# Editing a minibinder against a Streptomycetaceae transcriptional regulator

The starting design was a helical minibinder of 77 residues, modelled with its first helix lying across an arginine-rich surface of a transcriptional regulator from Streptomycetaceae. All structures and binding outcomes described here came from computation, and none was measured.

The target sequence, which may be one domain of the protein: MAATPSVPELRRTRFARRLPAELSELAGPARGHVDLPLHLAWSGLTRFDLDRPRLRMSCYRIVLAEGQHDDLVHYLNQELLTAMWPVLRTLISRDIRDVWENAFDELAPDAQAAA

The starting binder: QFTEDQVFLINIFLGMIDEYANYDPKKFKRLLKGFKKFLKDIKKKKFKDFKELKKFTRKFFDEEEWNEINFSALEED

Near the beginning of helix 1, binder E4 and D5 formed salt bridges with target R52 and R54, respectively. Binder V7, F8, N11, I12 and L14 then lay against a stretch of the target formed by L45, R54, R61, I62, L91 and W42. At the far end, binder D18 paired with target R11, and binder E19 with target R94 and R97.

In the following loop, binder N22 and Y23 met the target around P8. Binder F50, in helix 3, rested against target R54, while A73 and L74 in the binder's C-terminal loop reached a patch around target V87.

Each step made one edit to the incumbent, the best design up to that point, and was compared with it.

## Step 1: E68M

Binder E68, in helix 4, only grazed target T90. Changing it to methionine was favored by the calculation, and the variant became the incumbent.

M68 made a hydrogen bond to target T90 through its backbone. Farther along, binder E76 gained contact with target R52 and a hydrogen bond to the backbone of target R54. Since none of these contacts used the methionine side chain, removing the glutamate may have helped by letting the binder's tail settle differently.

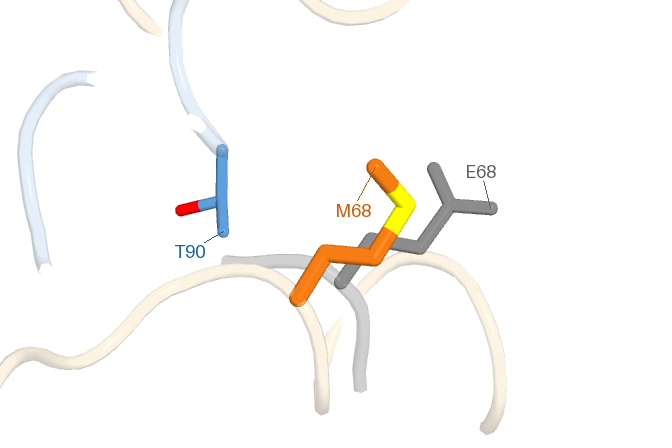
E68M beside target T90, with the old side chain in gray, the new one in orange and the target residue in blue. In every panel, a dashed line is a polar contact in that particular model; the text goes by what most predictions agree on, which may be fewer bonds.

## Step 2: K55D

This edit reversed the charge of binder K55, a helix 3 residue with no lasting contact with the target. The ranking was essentially unchanged, and the incumbent stayed.

D55 also remained clear of the target. An added negative charge might seem to suit a partner rich in arginine, but this one was probably too far from the interface to matter.

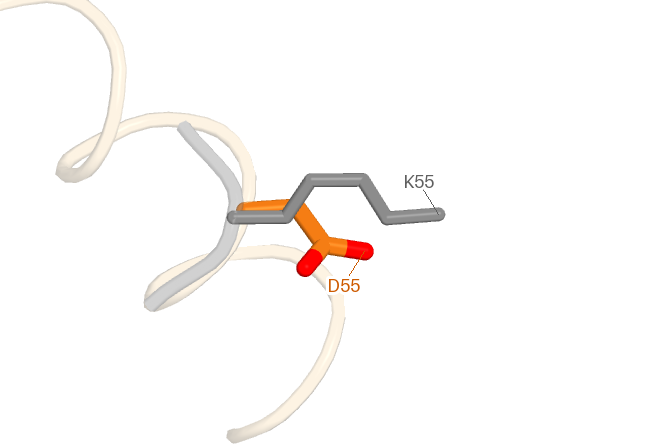
K55D, with no target residue near enough to be drawn.

## Step 3: E76W

Tryptophan replaced binder E76, a tail residue that lay against target R52, P53 and R54, formed salt bridges with both arginines and hydrogen-bonded to the R54 backbone. The variant ranked worse and was dropped.

W76 kept only the contact with target P53. Elsewhere, binder E19 lost its hydrogen bond to the backbone of target R94, and binder M68 lost its bond to target T90. Either the missing charge or the bulky ring could have been responsible, and this step alone could not separate them.

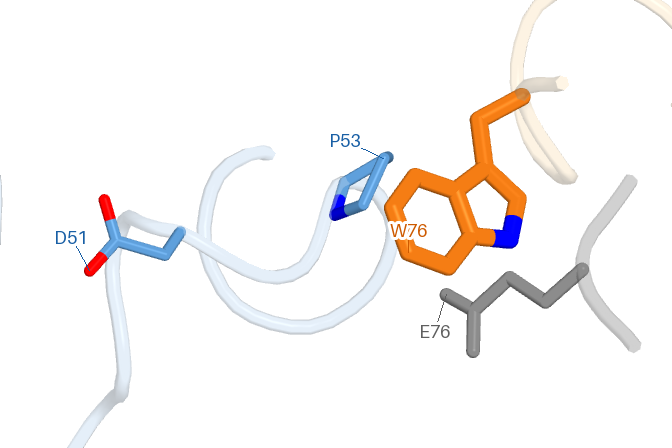
E76W near target D51 and P53, with the old binder laid onto the new pose.

## Step 4: E76S

The same glutamate, with its salt bridges to target R52 and R54, was next changed to serine. The calculation had no real preference between the two, so E76 remained.

S76 merely brushed target P53 and R56. Binder F2 gained contact with target S43, and binder L74 with target L91, while binder N11, I12 and L14 gave up interactions with target R61, L91 and W42, respectively. Serine removed the salt bridges at no net cost, which suggested that tryptophan had suffered more from its bulk than from its lack of charge.

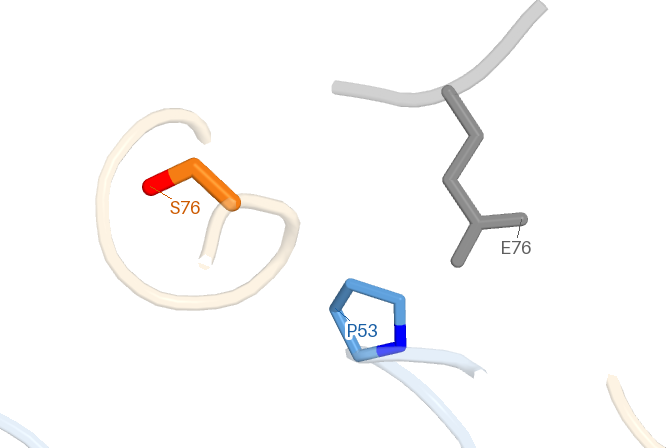
E76S near target P53, with the old binder superimposed on the new pose.

## Step 5: I12V

Binder I12, in the middle of helix 1, rested on target L91 and was shortened to valine. This design ranked better and took over as the incumbent, now carrying E68M+I12V.

V12 made only light contact with target L91, and no new interaction appeared, so the contacts did not explain the gain. One possibility is that the smaller side chain, still hydrophobic and branched, let the helix sit more comfortably.

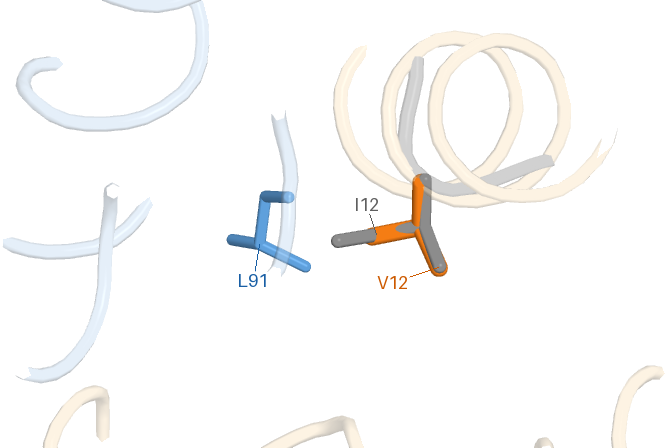
I12V beside target L91.

## Step 6: E76F

Phenylalanine was placed at binder position 76, where glutamate still engaged target R52, P53 and R54. The calculation disfavored the edit, and it was not kept.

F76 scarcely reached target P53, although binder D77 now lay against that proline. At the other end of the interface, binder N22 moved from target V7 and P8 to R11, and binder N11 lost its backbone hydrogen bond to target R61. With both aromatic residues disfavored and serine tolerated, the likely problem was a large ring that disturbed the pose.

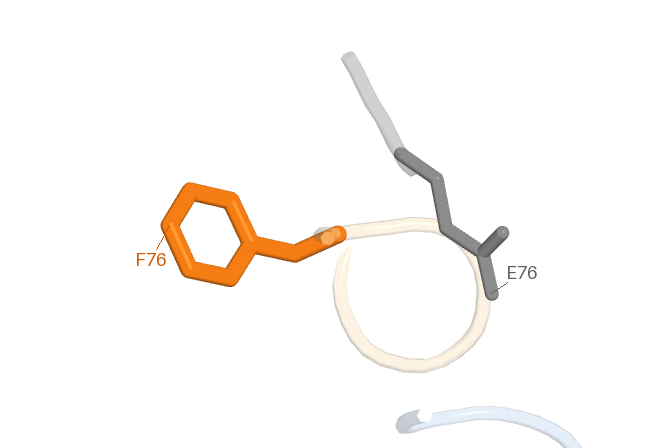
E76F, with the old binder laid onto the new pose and no target residue close enough to be drawn.

## Step 7: A73G

Binder A73, in the C-terminal loop, by now touched target V87 only lightly. Removing its methyl group to give glycine produced a better ranking, and E68M+I12V+A73G became the incumbent.

G73 itself just skimmed target P53, but nearby binder N70 settled against target T90, gaining a backbone hydrogen bond to it and a hydrogen bond to the backbone of target P86. Binder M68 lost its bond to T90, and binder E4 and E76 lost their packing against target L45 and R52, respectively. Glycine allows backbone angles that other residues resist, and that freedom may have let the loop bring N70 into place.

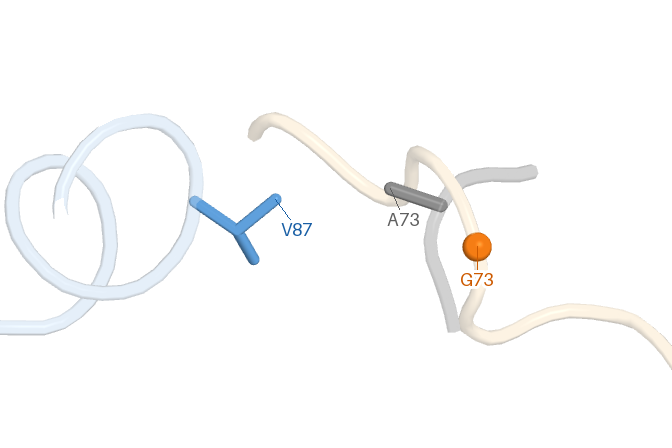
A73G near target V87.

## Step 8: S72M

Methionine replaced the neighboring loop residue, binder S72, which had only a glancing contact with target V87. The result ranked far worse, and serine was retained.

M72 lay against target V87 and L91, a reasonable hydrophobic match, and binder E4 and E76 gained contacts with target L45 and R52. However, binder N11 and E19 lost hydrogen bonds to target R61 and R94, and binder N22 left target V7. Fitting the longer side chain may have shifted helix 1, costing more than the local packing returned.

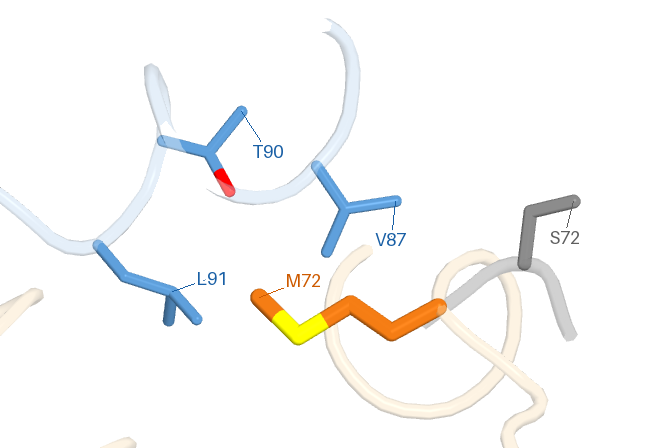
S72M with target V87, T90 and L91.

## Step 9: L74F

Binder L74 sat among target P53, R54, M57 and V87, with its backbone hydrogen-bonded to R54. Enlarging it to phenylalanine was disfavored by the calculation, leaving the incumbent in place.

F74 kept the backbone bond and the contacts with target P53, M57 and V87, and it also reached M84. It no longer rested against target R54, and binder N11 lost its backbone hydrogen bond to target R61. The ring suited the nonpolar character of the site but probably fitted its shape less well than leucine.

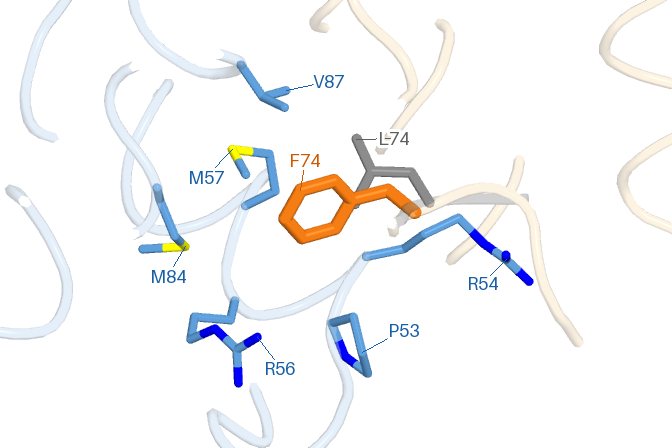
L74F among target P53, R54, R56, M57, M84 and V87.

## Step 10: I69V

Binder I69, a loop residue at the fringe of target T90 and L91, was trimmed to valine. The two designs ranked about level, and the edit was not carried forward.

V69 had the same faint contacts, so the extra carbon of isoleucine apparently contributed little. The identical substitution had been favored at position 12, a reminder that an edit's effect depends on its surroundings.

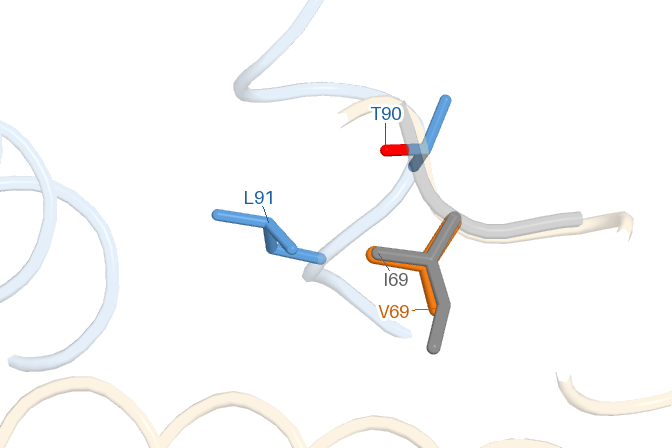
I69V beside target T90 and L91.

## Step 11: L74E

Glutamate took the place of binder L74, the leucine nestled among target P53, R54, M57 and V87. The calculation strongly disfavored this variant, and it was discarded.

E74 touched only target R54 and lacked the backbone hydrogen bond. Binder E76 gained a salt bridge to R54 as binder D77 lost one, and the backbone bond from binder N11 to target R61 disappeared again. A carboxylate is costly to bury against methionine and valine, even with an arginine nearby. Together with L74F, this pointed to a site that preferred a medium-sized hydrophobic side chain.

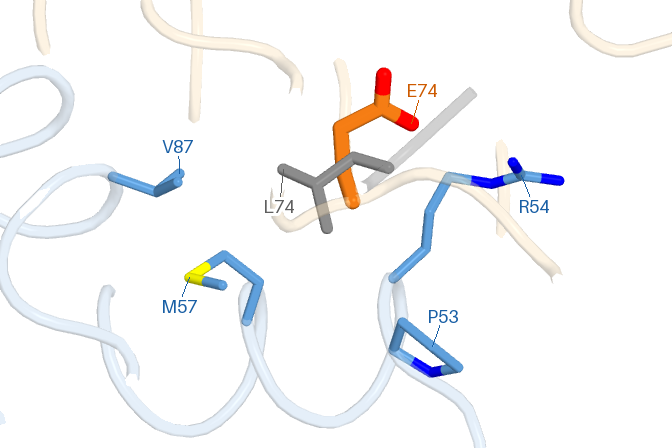
L74E with target P53, R54, M57 and V87.

## Step 12: F8L

Binder F8, in helix 1, lay against target R54 and M57 and was exchanged for leucine. The ranking hardly moved, so the incumbent kept phenylalanine.

L8 preserved both contacts and added a backbone hydrogen bond to target S58, while binder D5 came to rest against target R54. Nonpolar bulk seemed sufficient here, with no evident need for an aromatic ring.

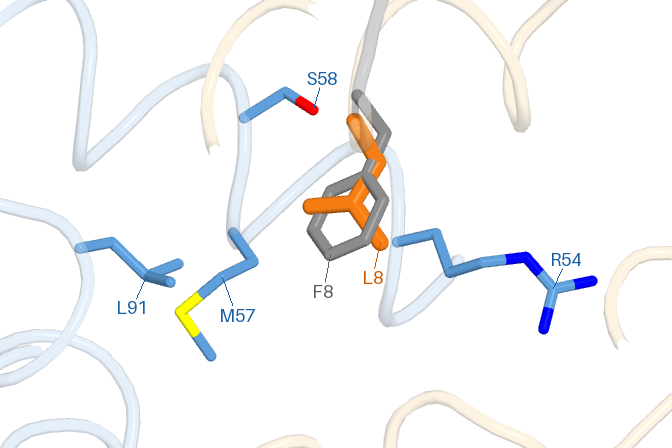
F8L with target R54, M57, S58 and L91.

## Step 13: F50I

Binder F50 reached from helix 3 to lie against target R54. With isoleucine in its place, the design ranked worse and was set aside.

I50 made only marginal contact with that arginine. A flat ring can cover much of an arginine side chain, and the shorter, branched isoleucine probably lacked the reach. Unlike the aliphatic replacement at position 8, this one did not maintain the packing.

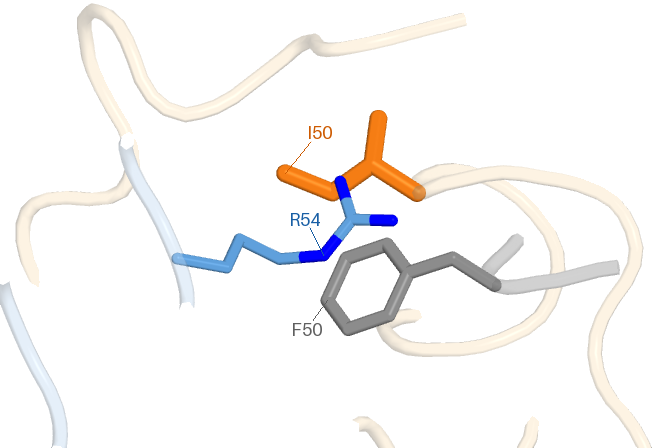
F50I beside target R54.

## Step 14: N70W

Tryptophan replaced binder N70, which lay against target V87 and T90 and made hydrogen bonds to T90 and the backbone of P86. This variant ranked far below the incumbent and was not adopted.

W70 held no stable contact with the target. Binder F8 also lost target M57, and binder E19 lost its backbone hydrogen bond to target R94. New contacts from binder E4 to target L45 and from binder S72 to target V87 did not compensate. The compact, polar asparagine had probably fastened the loop in a place where a large ring could not fit.

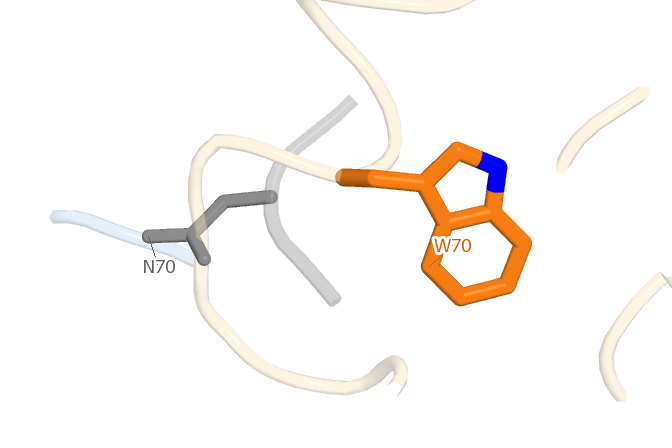
N70W, with the old binder overlaid on the new pose and no target residue within drawing distance.

## Step 15: M68K

Binder M68, now only in passing contact with target T90, was changed to lysine. The calculation was indifferent, and methionine stayed.

K68 brought a positive charge close to target R94 without an evident penalty. This fitted the idea that the gain in step 1 had come from removing glutamate more than from adding methionine, although other edits had been made in between.

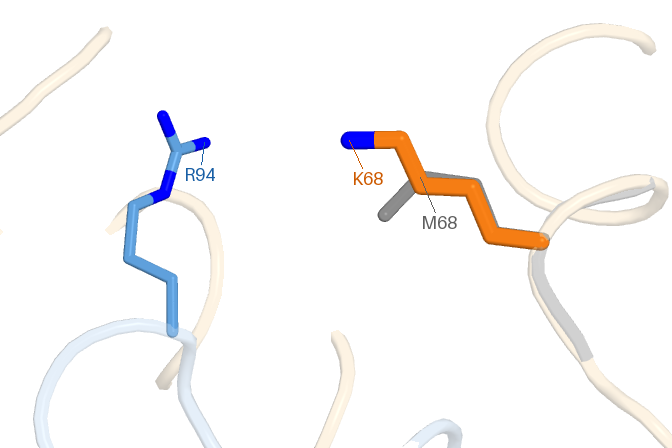
M68K near target R94.

## Step 16: E19K

Binder E19 formed salt bridges with target R94 and R97, lay along R94 and shared backbone-mediated hydrogen bonds with it. Reversing its charge with lysine left the ranking about where it was, and the incumbent was unchanged.

K19 lost the salt bridges but kept its backbone hydrogen bond to target R94 and found new bonds to the backbones of target T90 and I92. Binder L74 lost contact with target V87. Lysine can donate hydrogen bonds to backbone carbonyls, which may have offset the missing charge pairs.

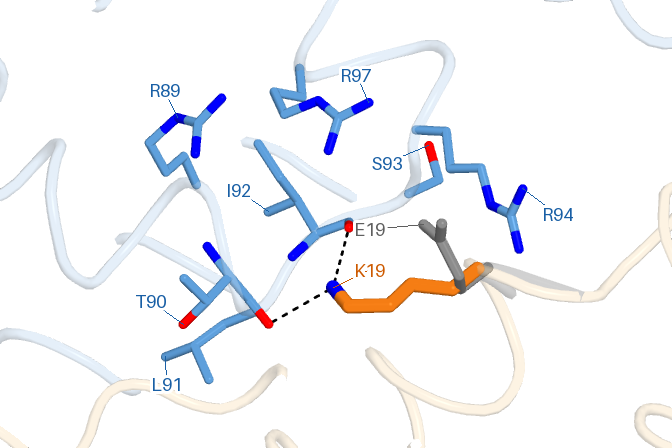
E19K with target R89, T90, L91, I92, S93, R94 and R97.

## Step 17: E4D

Binder E4, which paired with target R52 and rested against target L55, was shortened to aspartate. Neither version was clearly preferred, so glutamate was retained.

D4 reproduced both interactions, although binder E19 lost its salt bridge to target R97. This end of the helix apparently accommodated either length of acidic side chain.

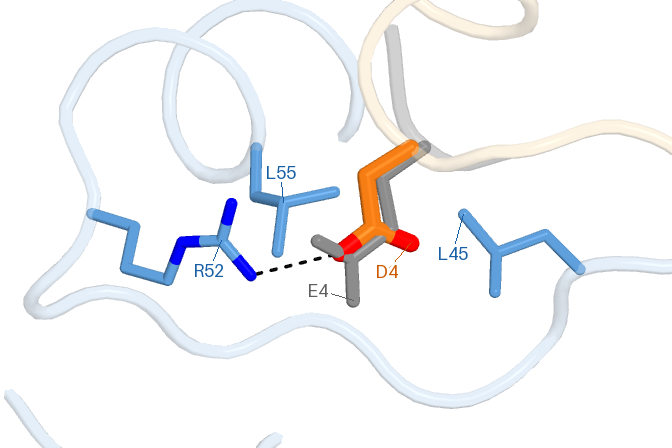
E4D with target L45, R52 and L55.

## The final design

The best design was E68M+I12V+A73G. It ranked far better than the start in predicted binding, and its interface was modelled with confidence.

Its sequence: QFTEDQVFLINVFLGMIDEYANYDPKKFKRLLKGFKKFLKDIKKKKFKDFKELKKFTRKFFDEEEWNMINFSGLEED

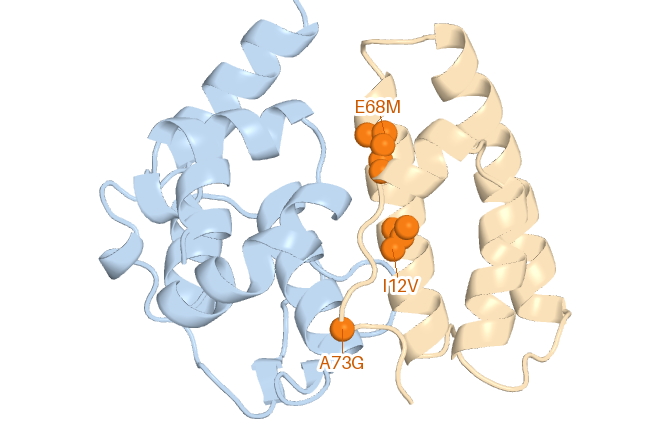
The whole final complex, with the target in pale blue, the binder in pale orange and the side chains that differ from the start as orange spheres.

## What this target wants from a binder

The predictions favored a long helix across the site, supported by a closely fitted C-terminal loop. On the helix, binder E4, D5, D18 and E19 met target arginines, while V7, F8, N11 and L14 supplied packing, extended by N22 and Y23 just beyond it. Position 4 accepted either acid, position 8 accepted leucine, and position 19 even accepted lysine. The others were not edited, so their roles rested on modelled contacts alone. Valine was preferred to isoleucine at binder position 12, and phenylalanine to isoleucine at position 50, against target R54.

In and around the binder's loop, the predictions favored a compact polar asparagine at 70, a small residue at 72, glycine at 73 and leucine at 74, facing target M57 and V87. Methionine was preferred to glutamate at 68, where lysine did about as well as methionine, and either glutamate or serine served at 76.

The calculations argued against large side chains at binder positions 70, 72, 74 and 76, and against a negative charge at 74. Those edits all came with lost hydrogen bonds from binder N11 or E19 to the target. For predicted affinity, a loop that fitted without disturbing helix 1 appeared to matter more than preserving every salt bridge.